Antibody Fv design against an integrase zinc-binding domain-containing protein

The target is an integrase zinc-binding domain-containing protein from Psathyrellaceae.

Target sequence: MMDKFLGPNTHEASAHNHFVENWYNWHTDHPHLDEALLSGCASYRAFQRYLSGDDIYLLPRNKFELESILRRYAHDAIHNAISQSRSPLQTGGYRRICHHAEQSIRDVLATDNNTQILLGLHRRNTTSTKASSPRKPSSTDRSIATT

Starting Fv, numbered sequentially along VH and along VL: VH: EVQLVQSGPELKKPGASVKVSCKASGYTFTDYAINWVRQAPGQGLEWMGWINTKTGEPTYADDFKGRFVFSLDTSVSTAYLQISSLKAEDTAVYYCERLGKGSNWGQGTLVTVSS VL: DIQVTQSPSSLSASVGDRVTITCITSTDADFFLNWYQQKPGKVPKLLISGGTLLRPGVPSRFSGSGSGTDFTLTISSLQPEDVATYYCLQKGKDSMTFGQGTKVEIK

Modelled complex:
């Protein structure tokens, strides 16, 4: 499913794999966090989290609401990465990283029928979301990470 | 062909010191930190800390601040763990690990502290 | 101070069974959770990076899922060579924390 939106040849998929493999190796850190890697990784994680569906409180009804959720997820990934990094951000870096992650999200949503696919994705499970079953707030299925 | 080759097993008495070596090959030694991990017999893995191989700056887990010292000799791509004032509870296998492009472990060094 | 709790501490299952191991962290781990396998008498081996990324050479029956504080390692069809202790590891800024381990045995 991830490959439909951000396949293995995309910058975002490469950035995610690179970050996961190398990000914590602090003696090879640049003097500043790599903005392109972080923004690409954050966009990738946002779609991964959305595809899981585990912590969506209200399903998005339109592209604006969908983009808002994905932007929130990207910001969460950015904050988590910064909080655990030993490398500082370059001046203005936070804003640039957020901007580029948001642009990546918009580009994916503008491609093919991706927005329609994502808006409809979780609605097929209405019978499995009955009020008798409490939702898991933190579980995520991330079975797509294979590189 | 990344390899981490550790020094052989040690048998020590309480109060002695030991120095475990971890010789790295197949990559640029100063590009990746070296982690130290302890495993007491029948127990789980414990992270002891790491050392920055470019600067020599160590970071120790709280339980390993004191008698445990990390050091380097970059001219021979080798990391060291020194344990002073050995106690019986220091009996364990000590691993070095390079975490980065994947994960590479040394074969482990058994340190036995016995009266 | 990061706390990492694995469950179960041990399990026994038949060949072909689906096995699930969970790892719950006290702080958001997201990108910074790894799964390791340690077979009896062997050094640990990295299976999964970042909660979900299967390492090269690891059989496809292994998968990782989860985000935030709740992570799962799944073996879709347990094999005899999968007898091992499995550990999750959370990396923090200046720390790493292993879970207690989950010992997996064949019935």
């Amino acid at each position: 499913m991830m490959d439909k939106f951000l396949g293995p040849n995309t910058h975002e998929a490469s950035a995610h794999n690179h970050f996961v493999e190398n990000w914590y190796n602090w003696h090879t850190d640049h003097p500043h966090l790599d903005e392109a890697l972080l923004s690409g990784c954050a966009s990738y994680r946002a779609f991964q989290r959305y595809l899981s569906g585990d912590d969506i409180y209200l399903l998005p009804r339109n592209k604006f609401e969908l983009e808002s959720i994905l932007r929130r997820y990207a910001h969460d990934a950015i904050h988590n990465a910064i909080s655990q990094s030993r490398s500082p951000l370059q001046t203005g870096g936070y804003r640039r990283i957020c901007h580029h992650a948001e642009q990546s999200i918009r580009d994916v949503l503008a491609t093919d029928n991706n927005t329609q696919i994502l808006l409809g994705l979780h609605r097929r499970n209405t019978t499995s979301t009955k009020a008798s079953s409490p939702r898991k707030p933190s579980s995520t299925d991330r079975s797509i990470a294979t590189t | 062909e990344v390899q981490l080759v550790q020094s052989g097993p040690e048998l020590k008495k309480p109060g002695a010191s030991v120095k475990v070596s971890c010789k790295a090959s197949g990559y640029t030694f100063t590009d990746y930190a070296i982690n130290w991990v302890r495993q007491a017999p029948g127990q789980g893995l414990e992270w002891m800390g790491w050392i920055n191989t470019k600067t020599g700056e160590p970071t120790y887990a709280d339980d390993f601040k004191g008698r445990f010292v990390f050091s380097l000799d970059t001219s021979v791509s080798t990391a060291y763990l020194q344990i002073s004032s050995l106690k019986a509870e220091d009996t364990a296998v000590y691993y070095c690990e390079r975490l980065g492009k994947g994960s590479n472990w040394g074969q482990g060094t058994l340190v036995t502290v016995s009266s | 101070d990061i706390q990492v709790t694995q469950s179960p501490s041990s399990l026994s299952a038949s060949v072909g069974d689906r096995v699930t191991i969970t790892c719950i962290t006290s702080t958001d781990a997201d990108f910074f959770l790894n799964w390791y396998q340690q077979k009896p008498g062997k050094v640990p081996k990295l299976l999964i990076s970042g909660g979900t990324l299967l390492r090269p050479g690891v059989p496809s029956r292994f998968s990782g899922s989860g985000s935030g504080t709740d992570f799962t390692l799944t073996i879709s069809s347990l094999q005899p060579e999968d007898v091992a202790t499995y550990y999750c590891l959370q990396k923090g800024k200046d720390s790493m924390t292993f879970g207690q381990g989950t010992k997996v045995e064949i019935k």

All structures and binding effects here are computed estimates, and confirming them would take experiments.

The first step applies VH Thr53→Ala/Gly100→Leu to the starting design, which serves as the template until something outranks it. VH Thr53, in CDR-H2, has no stable contact, and VH Gly100, in CDR-H3, grazes target Glu21 and Asn22. Computed against the template, the pair is negative for binding. The variant cannot be placed reliably on the target, so neither substitution can be singled out, and both are dropped.

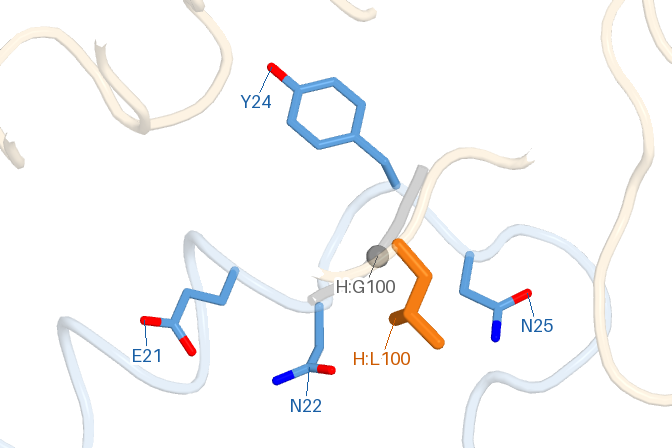
VH Gly100→Leu near target Glu21, Asn22, Tyr24 and Asn25, with the old side chain gray, the new one orange and target residues blue. Only one of the repeated predictions is pictured each time, with dashes for its possible hydrogen bonds; the text follows the consensus of the predictions, so the two can differ.

VL Asp30→Val changes a CDR-L1 residue that forms salt bridges with target Arg45 and Arg142. If tested, it should come out level with the template. The valine hydrogen-bonds to target Arg45 through its backbone and rests against target Asn80. The pose shifts, so that VH Asn52 gains a hydrogen bond to the backbone of target Thr28 while VL Asp28 loses its backbone bond to target Gln84. The new contacts seem to offset the lost charge, and the template stays.

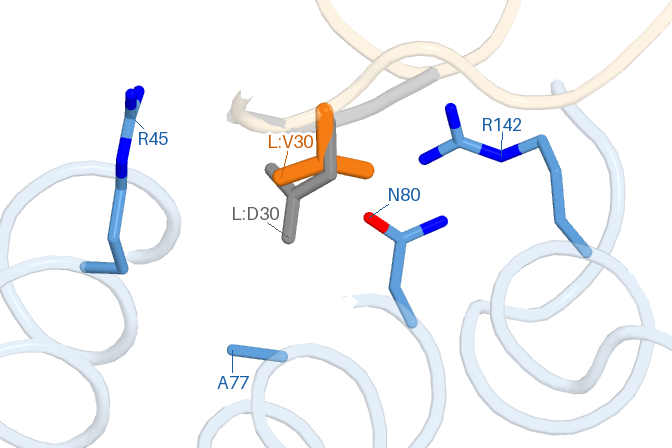
VL Asp30→Val with target Arg45, Ala77, Asn80 and Arg142.

Next comes VH Gly100→Asn with VL Asp94→Ser. The glycine lies at the edge of target Glu21 and Asn22, and the aspartate, in CDR-L3, pairs with target Arg86. If both are made, binding is likely to be poorer. VH Asn100 hydrogen-bonds to target Asn22, but VL Ser94 finds no lasting partner, and VL Lys93 leaves target Ser85. Removing the negative charge beside target Arg86 is a plausible cost, though the pair does not isolate it. Neither is kept.

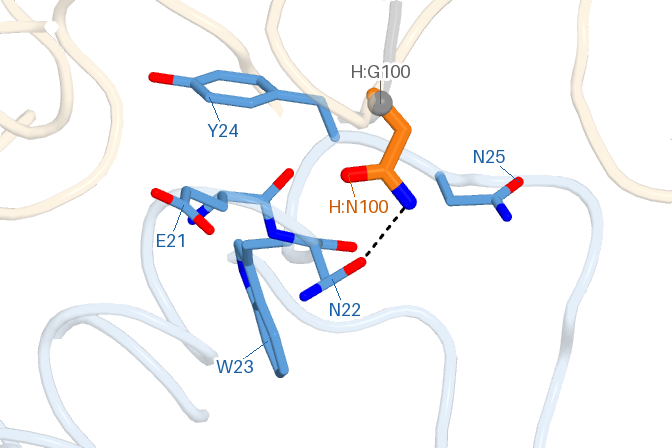
VH Gly100→Asn with target Glu21, Asn22, Trp23, Tyr24 and Asn25.

VH Gly100→Lys puts a long, charged side chain where the glycine skims target Glu21 and Asn22. Applied to this binder, it is predicted to be neutral for binding. The lysine lies against target Asn22 and hydrogen-bonds to it, and a shift in pose brings VH Trp50 onto target Arg86. The site evidently has room, but a polar contact here may only repay the water it displaces. The glycine stays.

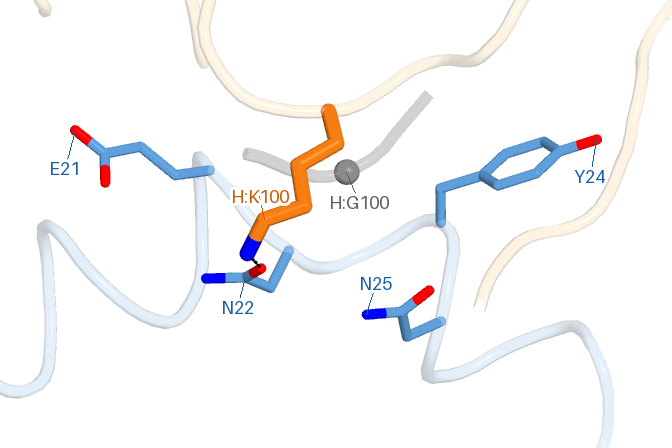
VH Gly100→Lys with target Glu21, Asn22, Tyr24 and Asn25.

VL Gly50→His alters a CDR-L2 glycine whose backbone hydrogen-bonds to target Arg45. The prediction: a worse binder. No dependable pose emerges, and the substitution is discarded. With the main chain this close to the target, there may be no space for a ring, or the loop may need a conformation that glycine adopts most easily.

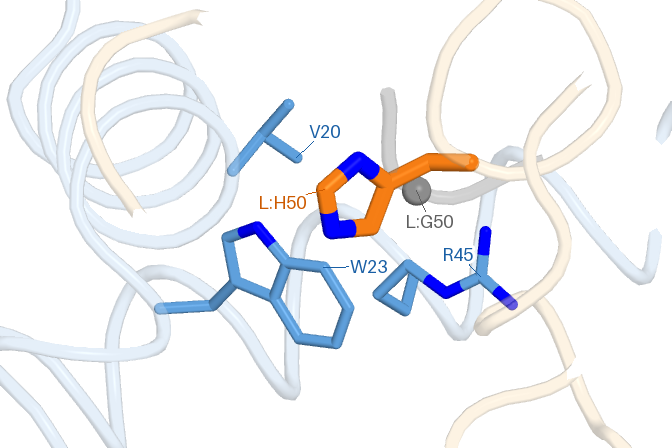
VL Gly50→His with target Val20, Trp23 and Arg45.

The next step combines VH Phe29→His with VL Asp94→Ala. The phenylalanine, in CDR-H1, makes no persistent contact, while the aspartate holds the salt bridge to target Arg86. The computed effect relative to the template is negative for binding. Neither new residue engages the target, the pose moves, and VL Lys93 comes away from target Gln84 and Ser85. Losing the acid is again a suspect, but the phenylalanine may also support its own loop. Both are dropped.

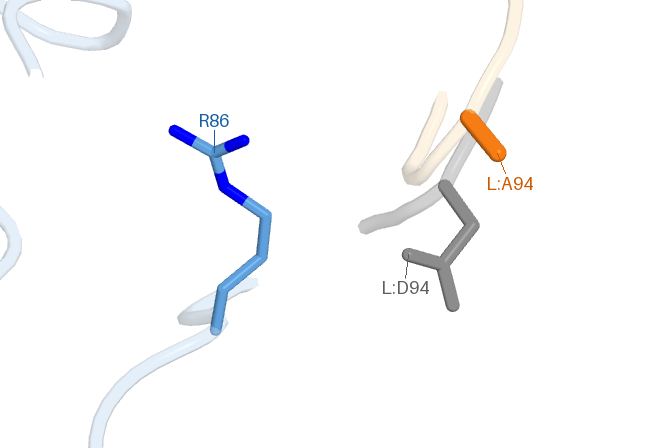
VL Asp94→Ala with target Arg86.

In VL Arg55→Lys/Met96→Ala, the CDR-L2 arginine lies against target Glu21 and forms a salt bridge with it, and the CDR-L3 methionine has no regular partner. If tested, this variant should finish even with the template. VL Lys55 keeps the salt bridge, VL Leu53 settles against target Glu21 in a shifted pose, and VL Ala96 makes no stable contact. Either positive side chain appears to serve this glutamate. The template is unchanged.

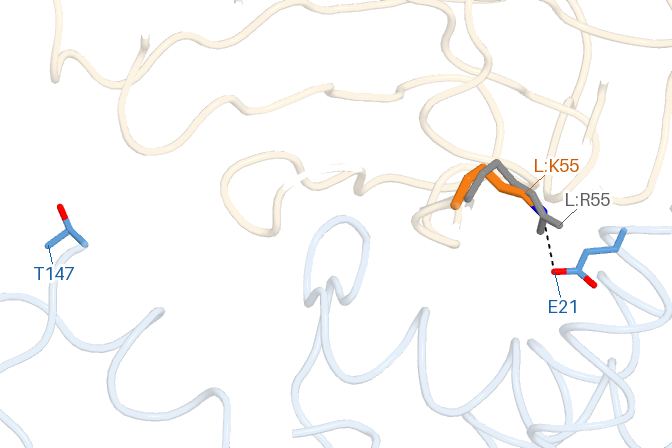
VL Arg55→Lys with target Glu21 and Thr147.

VL Asp30→Asn/Asp94→Gln turns two acids into amides. VL Asp30 pairs with target Arg45 and Arg142, and VL Asp94 with target Arg86. With these substitutions, binding is likely to be weaker. The complex is too uncertain to read contacts from, and neither is retained. Since valine is tolerated at VL position 30, suspicion falls more on position 94, or on losing both charges together.

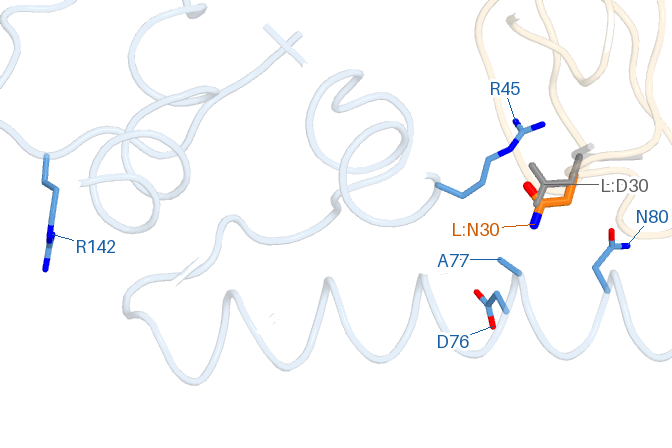
VL Asp30→Asn with target Arg45, Asp76, Ala77, Asn80 and Arg142.

VH Tyr32→Phe with VL Asp94→Glu removes a hydroxyl and lengthens an acid. The CDR-H1 tyrosine rests on target Asn25 and His27, and the aspartate bridges to target Arg86. On this binder, the pair is predicted to be neutral. VH Phe32 only brushes target Asn25, and VL Glu94 hardly reaches target Arg86, but VH Trp50 gains packing on that arginine and VL Phe31 on target Val20. A nearby negative charge may matter more than the exact salt bridge. The template stays.

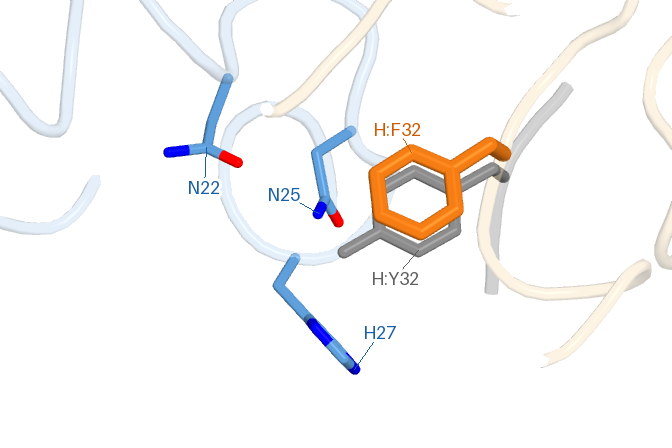
VH Tyr32→Phe with target Asn22, Asn25 and His27.

VL Phe32→Leu/Gly50→Pro changes a CDR-L1 ring that sits against target Trp23, Ala81 and Gln84, along with the glycine bonded to target Arg45. The expected result: a much worse binder. No credible pose is found, and both are rejected. Leucine offers less flat surface than phenylalanine, and proline restricts the backbone and lacks an amide hydrogen, so either could be responsible.

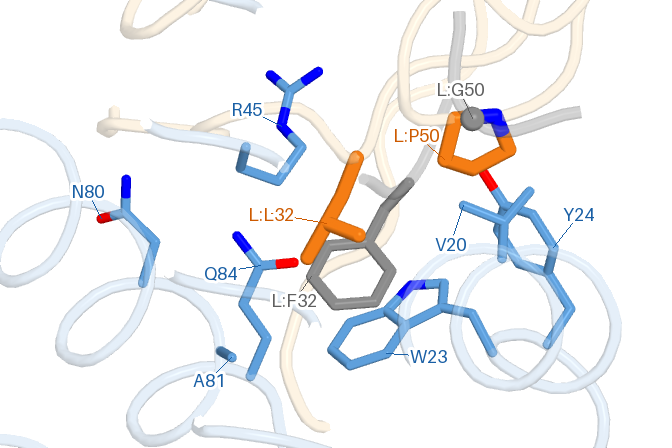
VL Phe32→Leu/Gly50→Pro with target Val20, Trp23, Tyr24, Arg45, Asn80, Ala81 and Gln84.

VL Lys91→Met replaces a CDR-L3 lysine in marginal contact with target Tyr24 and Gln84. Computed against the template, it is positive for binding. The methionine packs against target Tyr24 as the pose shifts, though VL Asp28 loses its backbone bond to target Gln84. A similarly long but uncharged side chain probably suits the aromatic surface better, because it has no charge to strip of water. This variant becomes the template.

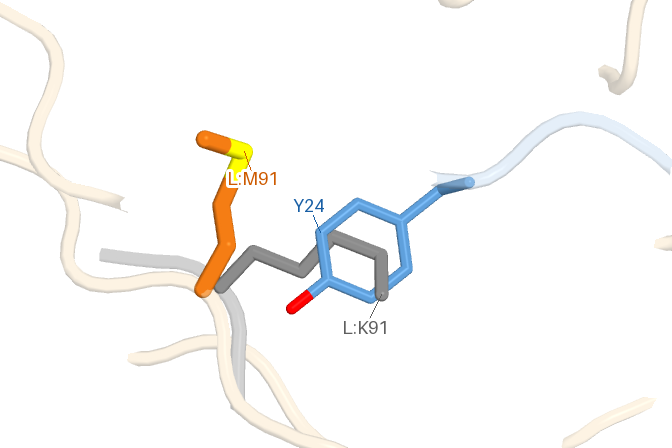
VL Lys91→Met with target Tyr24.

The following step is VL Phe31→Tyr/Lys93→Ser. The CDR-L1 phenylalanine nestles among target Phe19, Cys41, Arg45 and Ala77. The CDR-L3 lysine runs along target Gln84, Ser85 and Arg86, with a backbone hydrogen bond to the glutamine. If tested, the pair should fall far behind the template. The variant has no trustworthy pose. The added hydroxyl may not fit a largely nonpolar pocket, and serine is too short to cover the same stretch as lysine, but the two effects cannot be separated. Neither is kept.

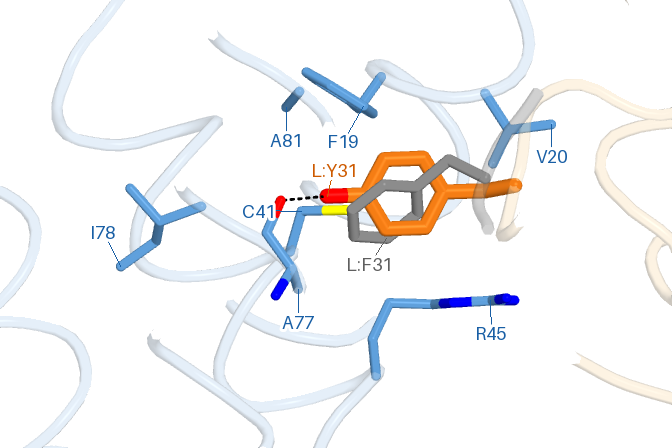
VL Phe31→Tyr with target Phe19, Val20, Cys41, Arg45, Ala77, Ile78 and Ala81.

VH Ala33→Leu with VL Gly92→Ser enlarges two small residues. The CDR-H1 alanine hydrogen-bonds to target Asn25 through its backbone, and the CDR-L3 glycine lightly touches target Tyr24 and Gln84. If both are made, binding is likely to be better. VH Leu33 keeps the backbone bond and adds packing on target Tyr24, while VL Ser92 just grazes target Trp23 and Gln84. Further covering the tyrosine is a reasonable explanation, although the serine could contribute by steadying its loop. Both join the template.

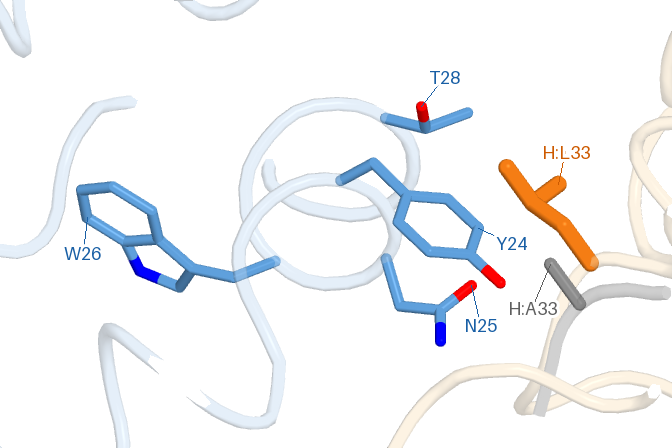
VH Ala33→Leu with target Tyr24, Asn25, Trp26 and Thr28.

VH Trp50→Asp swaps a large CDR-H2 ring, now only in slight contact with target Arg86, for a small acid. Applied to the template, it is predicted to be beneficial for binding. The aspartate forms a salt bridge with target Arg86 and both contacts and hydrogen-bonds to target Tyr24. VH Asn35 also bonds to that tyrosine, and VH Lys54 to the backbone of target Thr28. In exchange, VL Asp94 loses its salt bridge, and contacts with target Glu21 thin out. The acid seems to satisfy both the arginine and the tyrosine hydroxyl, and it is carried forward.

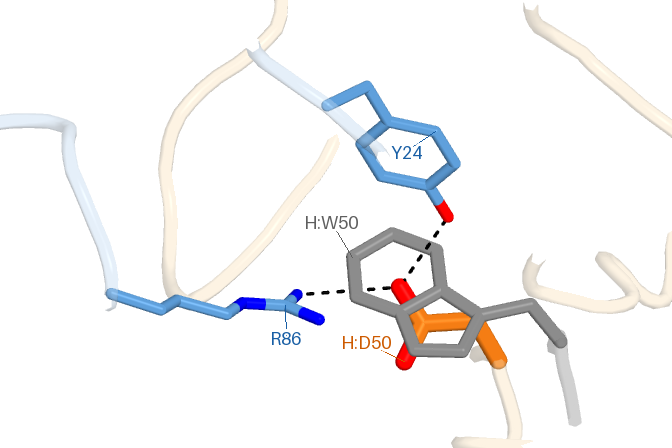
VH Trp50→Asp with target Tyr24 and Arg86.

VH Asp31→Asn with VL Asp30→Val removes an acid from each chain. VH Asp31, in CDR-H1, makes a backbone hydrogen bond with target Thr28, and VL Asp30 holds target Arg45 by a salt bridge and a backbone bond. The prediction: no real change in binding. Both backbone bonds survive, and the valine again leans on target Asn80. Neither charge appears essential, and the template stands.

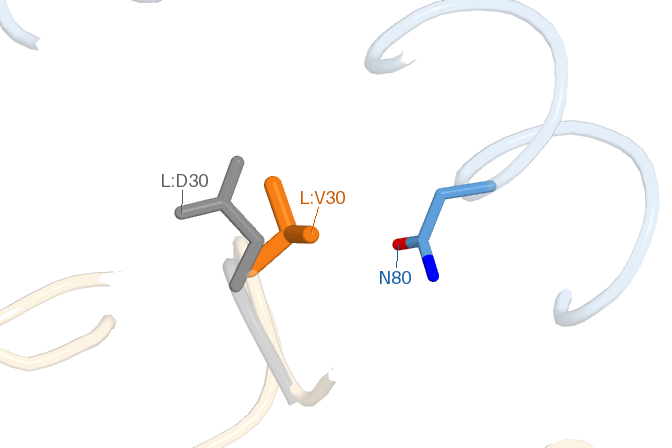
VL Asp30→Val with target Asn80, the old binder overlaid on the new pose.

VH Asp31→Leu with VL Phe31→Ile installs aliphatic side chains at both sites. The aspartate has its backbone bond to target Thr28, and the phenylalanine contacts target Phe19, Cys41, Arg45 and Ala77. Computed against the template, the pair is positive for binding. VH Leu31 keeps the bond and adds packing on target Asp29, where an acid may have been repelled. VL Ile31 retains only target Phe19 and Arg45, and some packing is lost at target Thr28 and Ala81. The contacts do not fully explain the gain, and neither substitution can be credited alone. Both are kept.

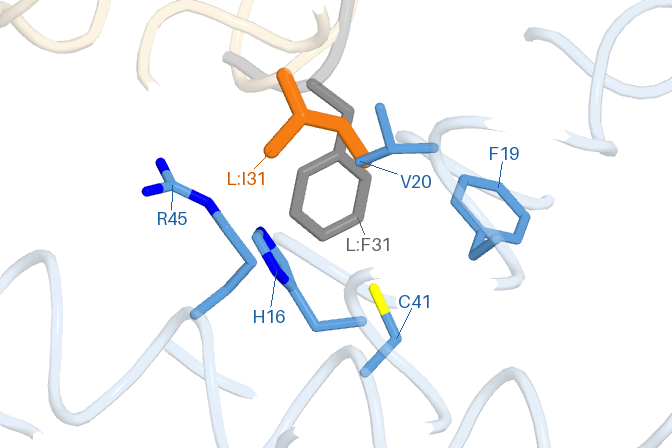
VL Phe31→Ile with target His16, Phe19, Val20, Cys41 and Arg45, the old binder overlaid on the new pose.

This variant is the best overall, with a confidently modelled interface and far better predicted binding than the start. It carries VH Asp31→Leu/Ala33→Leu/Trp50→Asp and VL Phe31→Ile/Lys91→Met/Gly92→Ser.

Final Fv: VH: EVQLVQSGPELKKPGASVKVSCKASGYTFTLYLINWVRQAPGQGLEWMGDINTKTGEPTYADDFKGRFVFSLDTSVSTAYLQISSLKAEDTAVYYCERLGKGSNWGQGTLVTVSS VL: DIQVTQSPSSLSASVGDRVTITCITSTDADIFLNWYQQKPGKVPKLLISGGTLLRPGVPSRFSGSGSGTDFTLTISSLQPEDVATYYCLQMSKDSMTFGQGTKVEIK

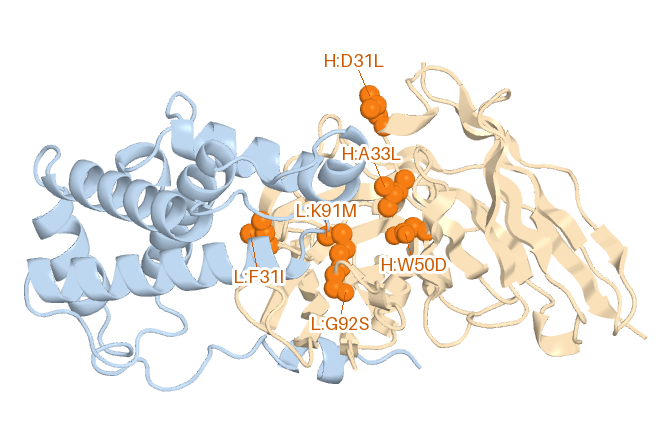
The final complex, with the target pale blue, the binder pale orange and side chains that differ from the start as orange spheres.

The predictions favor a binder that surrounds target Tyr24, using nonpolar side chains at VH Leu33, VH Leu99 and VL Met96 and hydrogen-bond partners at VH Asn35 and VH Asp50. Nearby, target Phe19 and Trp23 suit hydrophobic residues, supplied by VL Ile31, VL Phe32 and VL Met91, the last of which sits on the tryptophan in the final model. Favored charges are an acid near target Arg86, provided by VH Asp50, and arginine or lysine at VL position 55 for target Glu21. Backbone bonds from VH Leu31, VH Leu33 and VL Lys93 hold target Thr28, Asn25 and Gln84, respectively. VL position 30 accepts aspartate or valine, and lysine at VH position 100 brings no predicted gain.

The predictions argue against replacing VL Gly50 with a bulky or rigid residue and against an unpaired charge at VL position 91. With less certainty, since these were only tried in pairs, they also disfavor leaving target Arg86 without a nearby acid, placing tyrosine at VL position 31, and shrinking VL Phe32 or VL Lys93.